Interviewer: The target is a YbgC/FadM family acyl-CoA thioesterase from Gammaproteobacteria.
Target sequence: MSTGPEASPHCSRIKVRGYHLDLYGHVNNARYLEFLEEARWAWFESGGELDRLAQRGLGFAIVRIDISYRRPAFMGEELEIRTALARIGRASGTLRQEVVLAPEPAVRIAGADVTFCITDIAGGRALAFDAGLLTLLGLPPAADGRRSDADDAGA
Starting minibinder: GYYPNYADFEKFGPAYNELIIFVINLFAMIKSQGKDLSEEEIEKLVDKRIEKFVEELKNDEDEELREVAEENEEELKEVIKEAFEEKYKKYLNQ

Computed backbone of the complex, before any changes:
Amino acid sequence: MSTGPEASPHCSRIKVRGYHLDLYGHVNNARYLEFLEEARWAWFESGGELDRLAQRGLGFAIVRIDISYRRPAFMGEELEIRTALARIGRASGTLRQEVVLAPEPAVRIAGADVTFCITDIAGGRALAFDAGLLTLLGLPPAADGRRSDADDAGA
Amino acid sequence: GYYPNYADFEKFGPAYNELIIFVINLFAMIKSQGKDLSEEEIEKLVDKRIEKFVEELKNDEDEELREVAEENEEELKEVIKEAFEEKYKKYLNQ
């Protein structure tokens, strides 16, 4: 566990309201996905990545969410959504998101690994994270990343 | 997009990406949580989180990461803090 929301989390807050609840009086499971999505937008907006990608006709696409529900949340509870970058791969990245009880953060409500990629807005395939795309994401481009033989046809 | 000069991280080889990811996450944390903190309070929070991160590397399941952290603990803390401060100072001056 080299990285996670507890290590260096971006935090956002939401209070549970009646319209979040299901028939049983606790937050509907699908609502957590919406809470996680809003927290991701807050992160991306603060960094400017959304605007830079949009100018190039690109956007974030979520390809997988692996979520676990640990404890229900109830009316009037204040939740803290923690978001951290966990991994950057060749064509995807992973965010770790945790939902905790804000006054008692040791109380874990839900947790998720969220895999994203970058694609064109028309819904094309995931783009490789080359130097240009990394720069748009606010990451350093590789130092002169060209191979000496540019015709490596292995791909 | 602006990013700090991460060249100083290259000598830590196997940990290079982990260091960059940590600085990105640390900066995101400070932007979300630091609005009501003084600069002294931010510095203390940053120092505490850097120390915790290096301890986590020393206990990482990857032996290469553990070795880098064990052999370079104090220098890692220094270069991480420098990279964060460069990014944060640029952010404040916009």
């Amino acid at each position: 566990m080299s990285t996670g929301p507890e290590a260096s989390p971006h935090c956002s807050r939401i209070k549970v309201r009646g319209y979040h609840l299901d028939l049983y009086g606790h937050v509907n499971n699908a609502r957590y996905l919406e809470f996680l999505e809003e927290a991701r937008w807050a992160w991306f907006e603060s960094g400017g990545e959304l605007d830079r990608l949009a100018q190039r006709g690109l956007g974030f696409a979520i390809v997988r969410i692996d979520i676990s529900y640990r404890r229900p949340a109830f009316m009037g509870e204040e939740l803290e959504i923690r978001t951290a970058l966990a991994r950057i791969g060749r064509a995807s990245g992973t965010l770790r998101q945790e939902v905790v009880l804000a006054p008692e953060p040791a109380v874990r409500i839900a947790g998720a690994d969220v895999t994203f990629c970058i694609t064109d807005i028309a819904g094309g395939r995931a783009l490789a994270f080359d130097a240009g795309l990394l720069t748009l994401l606010g990451l350093p481009p590789a130092a002169d990343g060209r191979r000496s033989d540019a015709d490596d046809a292995g791909a | 997009g602006y990013y700090p000069n991460y060249a100083d991280f290259e000598k830590f080889g196997p940990a290079y990406n982990e260091l960059i990811i940590f600085v990105i996450n640390l900066f995101a944390m400070i932007k979300s949580q630091g609005k009501d903190l003084s600069e002294e309070e931010i510095e203390k929070l940053v120092d505490k989180r850097i120390e915790k991160f290096v301890e986590e590397l020393k206990n990482d399941e990857d032996e290469e990461l553990r070795e880098v952290a064990e052999e370079n603990e104090e220098e890692l803390k220094e270069v991480i803090k420098e990279a964060f401060e460069e990014k944060y100072k640029k952010y404040l001056n916009q």
Both the structures and the outcomes we discuss are computed by a prediction model, and no experiment has tested them. The first step edits helix 1 of the binder: I24L + N25D. How does it fare?

Designer: The pair is predicted to impair binding severely, so the starting design remains the baseline. There, I24 packs against the target's L85 and L139, while N25 touches S8, A84 and L85 and hydrogen-bonds to the backbone of L85. The variant gets no reliable placement, so its new contacts can't be read. One possible reason is that D25 brings a negative charge where a neutral amide had fitted, but the edits aren't separated.

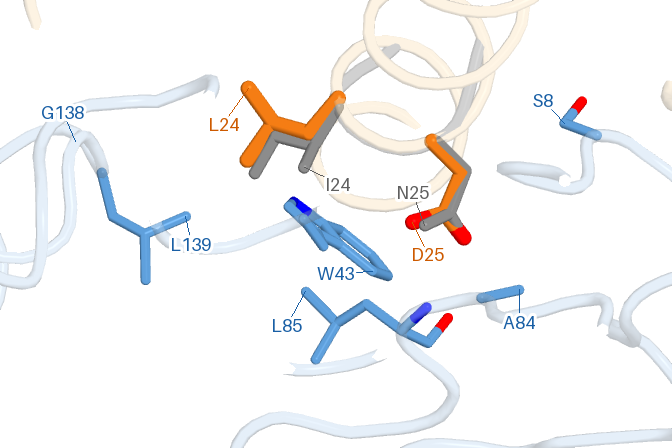
I24L + N25D, with old side chains in gray and new ones in orange, laid onto the earlier pose beside the target's S8, L85 and L139 in blue. In every panel, a dashed line is a polar contact in that particular model; only those that persist from model to model count as bonds in the text.

Interviewer: Next, further along helix 1, M29F + K31R. What happens?

Designer: This step is predicted to improve binding, and both edits join the baseline. M29 sits against the target's S8 and P9; F29 keeps those contacts and adds C11. K31 hydrogen-bonds to S46, side chain and backbone; R31 keeps the side-chain bond and the packing there, but its backbone bond moves to W43. Y2 also gains packing on T135 and L136. The broader aromatic ring at 29 may help, though the gain belongs to the pair.

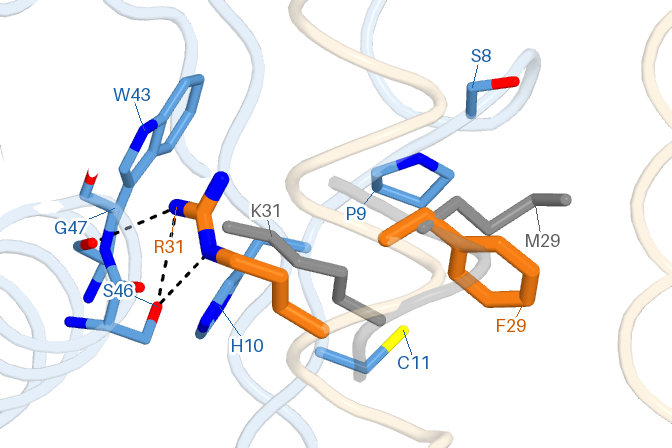
M29F + K31R near the target's S8, P9, C11, W43 and S46.

Interviewer: Now Y16F + R31K, both in helix 1. Does lysine serve as well as the new arginine?

Designer: Not in this pairing: the predicted effect is strongly negative, and the baseline keeps Y16 and R31. Y16 lies against the target's A143 and R146, and R31 bonds to S46 and the backbone of W43. The variant has no dependable pose. Both edits are modest, with lysine even keeping the positive charge, so the contacts don't explain so large a loss.

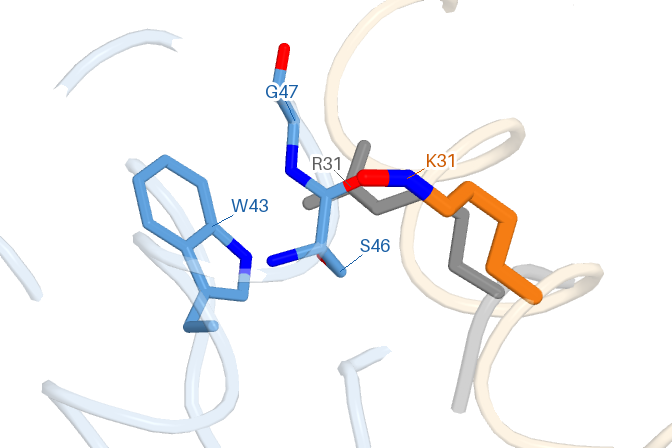
R31K near the target's W43, S46 and G47.

Interviewer: The following step pairs a loop edit with a helix 1 edit: Y6R + I21V. Is it tolerated?

Designer: No, it is predicted to be very harmful, and neither edit is kept. In the baseline, Y6 rests on the target's P140 and I21 on L85. The model can't place the variant with confidence. Swapping an aromatic ring for a charged chain at 6 probably suits a proline surface poorly, and V21 is smaller than isoleucine, but their shares can't be told apart.

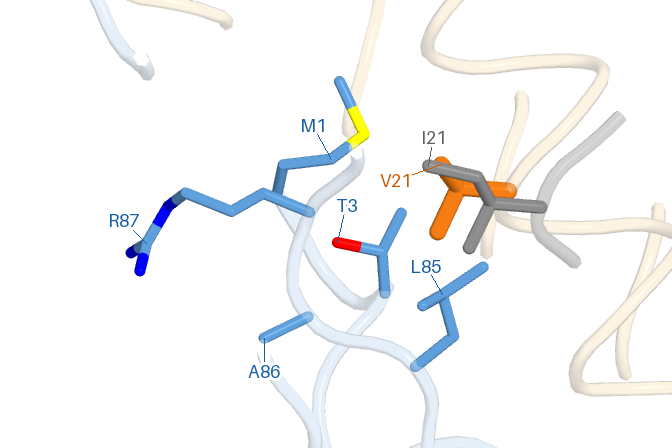
I21V near the target's L85, A86 and R87.

Interviewer: Then three edits together: A28H + Q33E in helix 1, and K52Y in helix 2. What is the verdict?

Designer: The trio is predicted to boost binding greatly, and all three edits enter the baseline. A28 only packs on the target's H10 and W43; H28 keeps both and adds a hydrogen bond to the backbone of W43. Q33 has little more than a graze with C11, whereas E33 packs there and forms a salt bridge with R13. Y52 finds no lasting contact. The likeliest reason is the added polar and charged pairing, though no single edit can claim the gain.

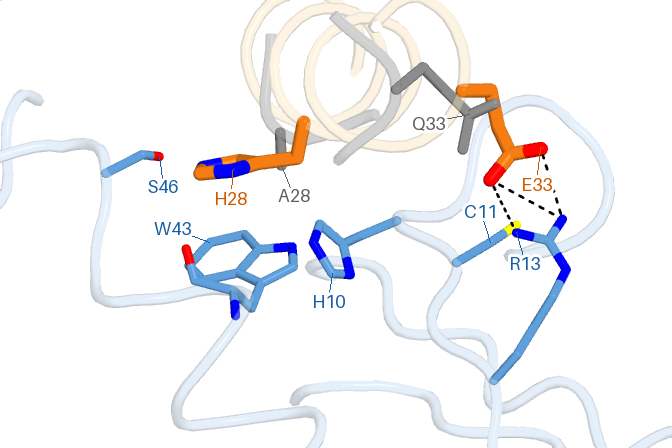
A28H + Q33E near the target's H10, C11, R13, W43 and S46.

Interviewer: Next comes Y2F in the N-terminal loop, with R31K + S32N in helix 1. Better or worse?

Designer: Worse: the step is predicted to diminish binding, so the baseline is unchanged. F2 still packs on the target's R52, T135 and L136, as Y2 does. K31 loses the bonds R31 makes to the backbones of A42 and W43 and to the S46 side chain, keeping packing on S46 and a bond to its backbone. N32 holds its bond to the C11 backbone but no longer packs on C11. Lysine's smaller polar group may explain part of the loss.

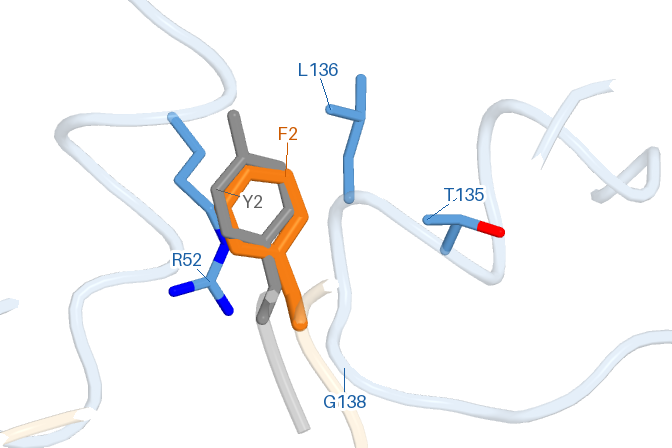
Y2F near the target's R52, T135, L136 and G138.

Interviewer: Position 2 again, now as Y2R, joined by L26F in helix 1. Does a charge work there?

Designer: Together they are predicted to be very harmful, and the baseline keeps Y2 and L26. R2 loses all steady contact with the target's R52, T135 and L136. F26 does pack on S8, which L26 hardly reaches, but the whole pose shifts and R31 drops its hydrogen bonds. A positive chain near the target's own R52 is a plausible problem, although L26F may contribute.

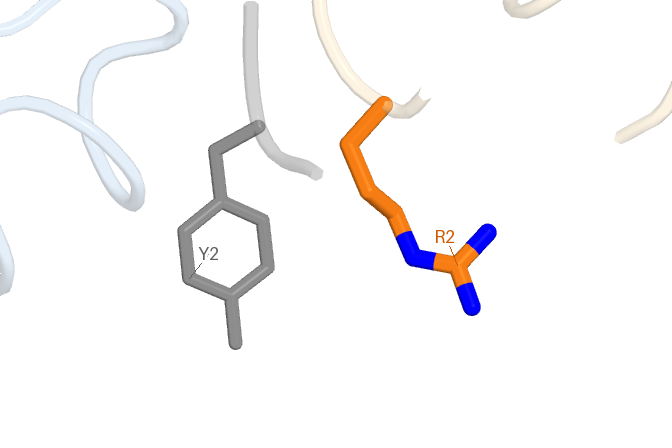
Y2R, with the old binder laid onto the new pose and no target residue close enough to draw.

Interviewer: Then Y3F in the same loop, with Y16L in helix 1. How much do those tyrosines matter?

Designer: The predicted effect is negative, so both tyrosines stay in the baseline. Y3 packs on the target's G138, L139 and P140; F3 only skims G138 and L139. Y16 touches A143, and L16 holds nothing steadily. H28 gains a bond to S46, evidently without making up the difference. The lost packing fits the result, but the step doesn't say which tyrosine matters more.

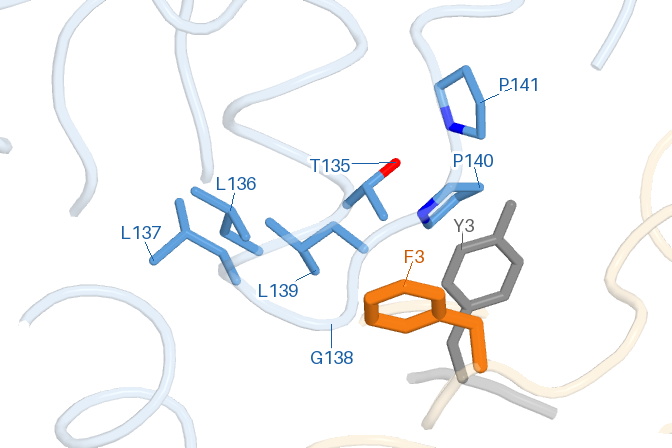
Y3F near the target's T135, G138, L139 and P140.

Interviewer: What about N25K + F29H in helix 1, with D60L in a loop?

Designer: Binding is predicted to suffer badly, and none of the three is carried forward. N25 packs on the target's A84 and L85 and bonds to the L85 backbone; F29 covers S8 and P9; D60 has no steady contact. The variant yields no trustworthy pose. A likely factor is that lysine and histidine are more polar than a site next to A84, L85 and P9 favors, but the trio isn't untangled.

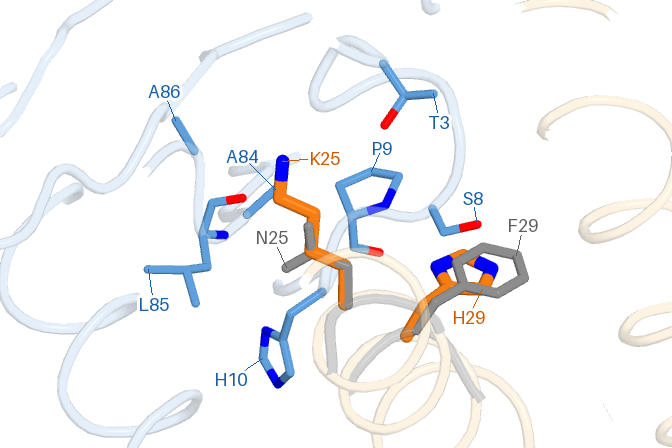
N25K + F29H, laid onto the earlier pose, near the target's S8, P9, A84 and L85.

Interviewer: Now R31H in helix 1 with D60Y in the loop. Does histidine hold the place of arginine?

Designer: The pair is predicted to be harmless, leaving binding about level, so the baseline stays as it is. H31 keeps only the packing on the target's S46, without R31's hydrogen bonds. Meanwhile Y60 packs on G4 and P5, which D60 doesn't touch, and H28 gains bonds to S46 and E49. These gains may offset the loss at 31.

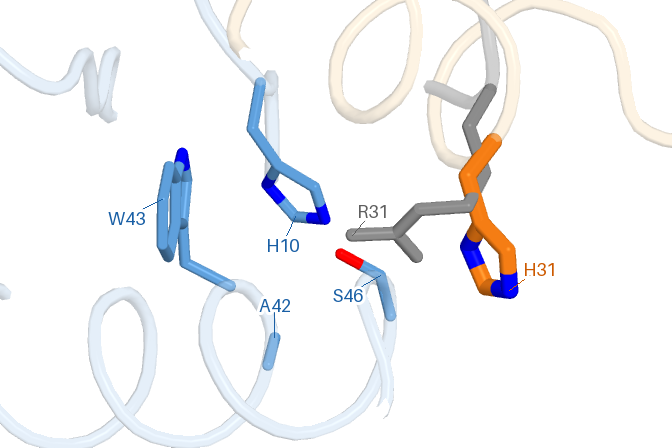
R31H near the target's H10, A42, W43 and S46.

Interviewer: The next step is D8E + L57Q, one in a loop and one in helix 2. Can they matter?

Designer: They are predicted to be helpful, and both join the baseline. Neither position touches the target steadily, before or after. Elsewhere, F27 comes to pack on the target's G47 and H28 bonds to S46 and E49, while R31 gives up its bonds to A42, W43 and the S46 side chain. The contacts don't show how such remote edits would produce the gain.

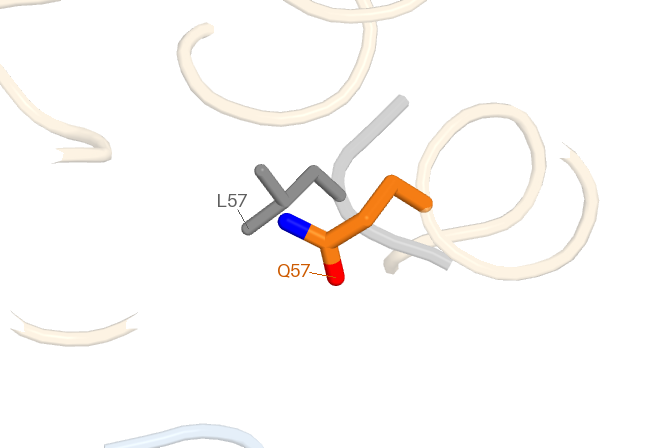
L57Q, with no target residue close enough to draw.

Interviewer: Next, Y2N in the loop with H28K + S32E in helix 1. Does a charge at 28 pay off?

Designer: Not in this company: the step is predicted to impair binding heavily, and the baseline holds. K28 keeps its contacts with the target's W43 and S46 and even forms a salt bridge with E49. But N2 retains only R52, losing T135 and L136, and E32 loses both the packing and the backbone bond at C11. The smaller, non-aromatic N2 may cost packing that the salt bridge doesn't repay.

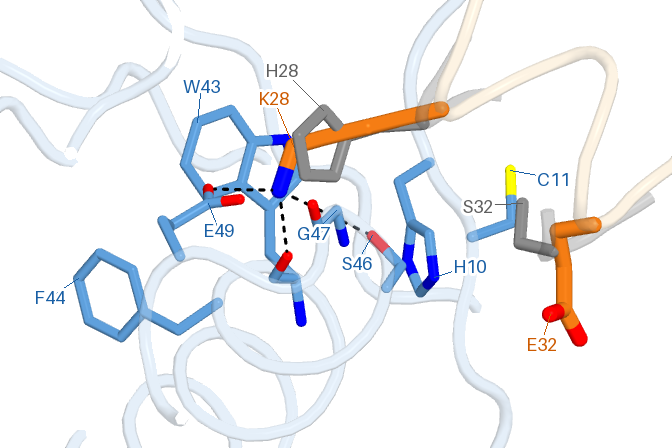
H28K + S32E near the target's H10, C11, W43, S46 and E49.

Interviewer: What if the helix 1 isoleucines turn polar, with I20T + I21H?

Designer: That is predicted to diminish binding drastically, so both isoleucines remain in the baseline. T20 still packs on the target's P140, and H21 still meets L85 and adds R87. Yet the pose shifts, and Y3 loses L139 and P140. Trading greasy side chains for polar ones probably weakens this patch, though the pair can't be split.

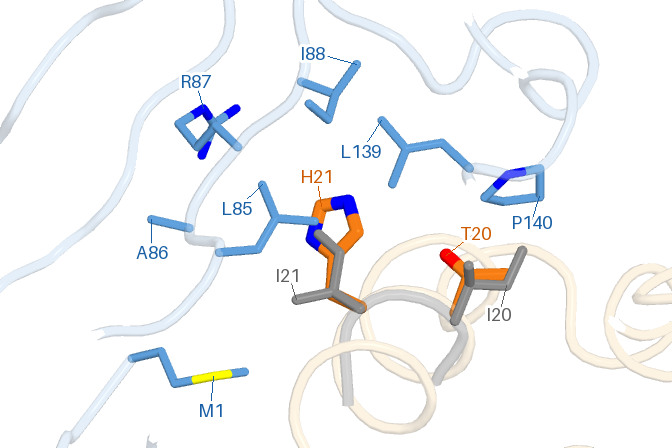
I20T + I21H near the target's L85, R87, L139 and P140.

Interviewer: Then A15L + L26K in helix 1, plus D60F in the loop. Any benefit?

Designer: None: the predicted effect is strongly negative, and the baseline is untouched. K26 gains a hydrogen bond to the backbone of the target's S8, which L26 barely meets. Positions 15 and 60 have no steady contact either way. Nothing in the contacts accounts for the drop.

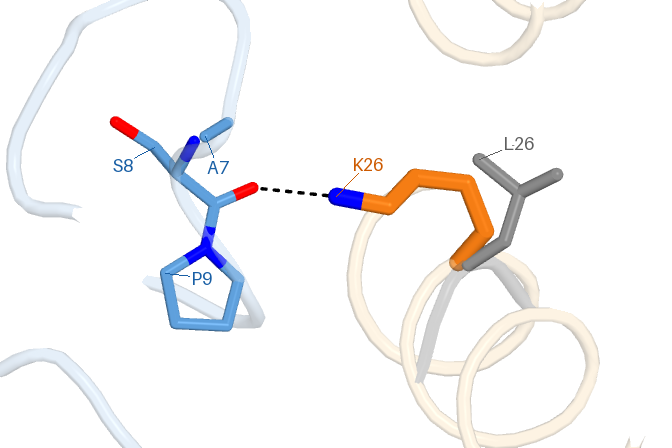
L26K near the target's A7, S8 and P9.

Interviewer: Now I21V + H28D + F29L, all in helix 1. What does the model make of them?

Designer: They are predicted to be severely harmful, and none is adopted. I21 packs on the target's L85, H28 bonds to W43's backbone, S46 and E49, and F29 covers S8 and P9. No confident arrangement emerges for the variant. A negative D28 near the target's negative E49 is one plausible fault, but all three edits are confounded.

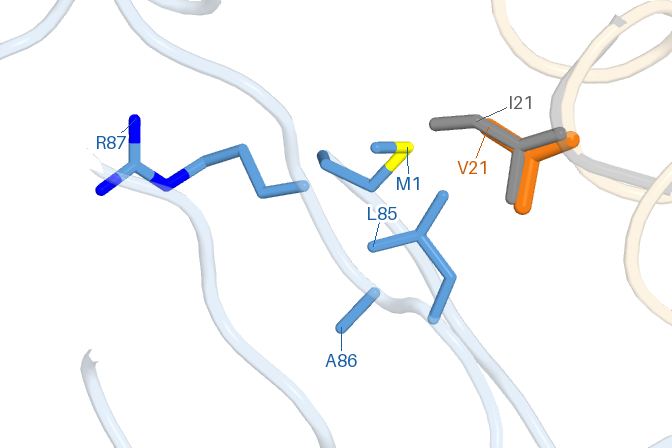
I21V, laid onto the earlier pose, near the target's L85, A86 and R87.

Interviewer: And I24V + H28A + F29M, again in helix 1?

Designer: Predicted binding falls steeply, and the baseline stands. V24 only brushes the target's W43, L85 and L139, which I24 packs against. A28 touches H10 and W43 but can't make H28's side-chain hydrogen bonds. M29 still covers S8 and P9. The pose shifts, and Y2 loses R52, T135 and L136. Smaller side chains at 24 and 28 may leave the helix less well held, but the blame is shared.

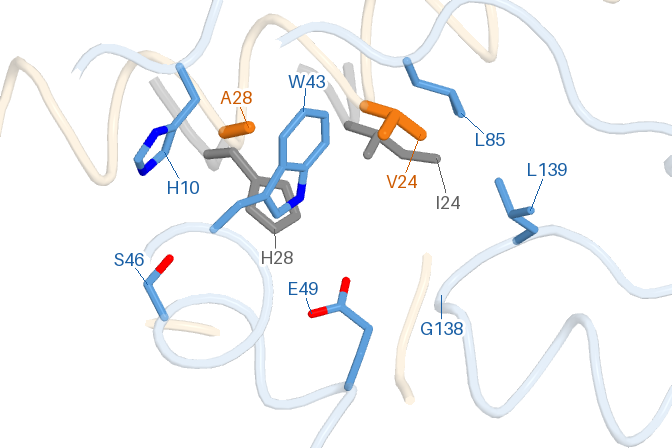
I24V + H28A near the target's W43, S46, E49, L85 and L139.

Interviewer: So which design comes out best, and what does it carry?

Designer: The best is the baseline set by D8E + L57Q, which also carries M29F + K31R and A28H + Q33E + K52Y. Its predicted binding is far better than the starting design's.
Final design: GYYPNYAEFEKFGPAYNELIIFVINLFHFIRSEGKDLSEEEIEKLVDKRIEYFVEEQKNDEDEELREVAEENEEELKEVIKEAFEEKYKKYLNQ

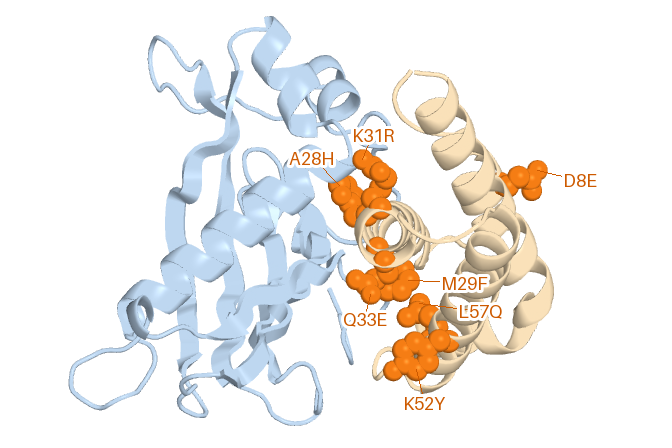
The whole final complex, with the target in pale blue, the binder in pale orange and the changed side chains as orange spheres.

Interviewer: What does this target want from a binder?

Designer: The predictions favor a greasy helix 1 face, flanked by aromatic loops and edged with selected polar contacts. I20, I21 and I24 meet the target's P140, L85, W43 and L139; every replacement tried there loses, always in company. Y2, Y3 and Y6 pack around T135 to P140. Keeping them tyrosine is the safer choice: arginine fares badly at 2 and 6, and even phenylalanine sits in losing steps at 2 and 3.

At 25, a neutral asparagine bonding to L85's backbone is favored over either charge tried. H28 suits the W43, S46 and E49 region, and F29 suits S8 and P9; their alternatives all fall in losing combinations. S32 serves C11, and E33 offers a charge partner for R13. Position 31 is less settled: arginine arrives with a gain, lysine sits in two losing steps, and histidine breaks even alongside D60Y.

The things to avoid are charges on the greasy patch, trimmed isoleucines, and trusting one new contact to rescue a design: K28's salt bridge and K26's hydrogen bond both appear in steps that fail. Edits away from the interface deserve testing too, since D8E + L57Q is predicted to help for reasons the contacts don't reveal.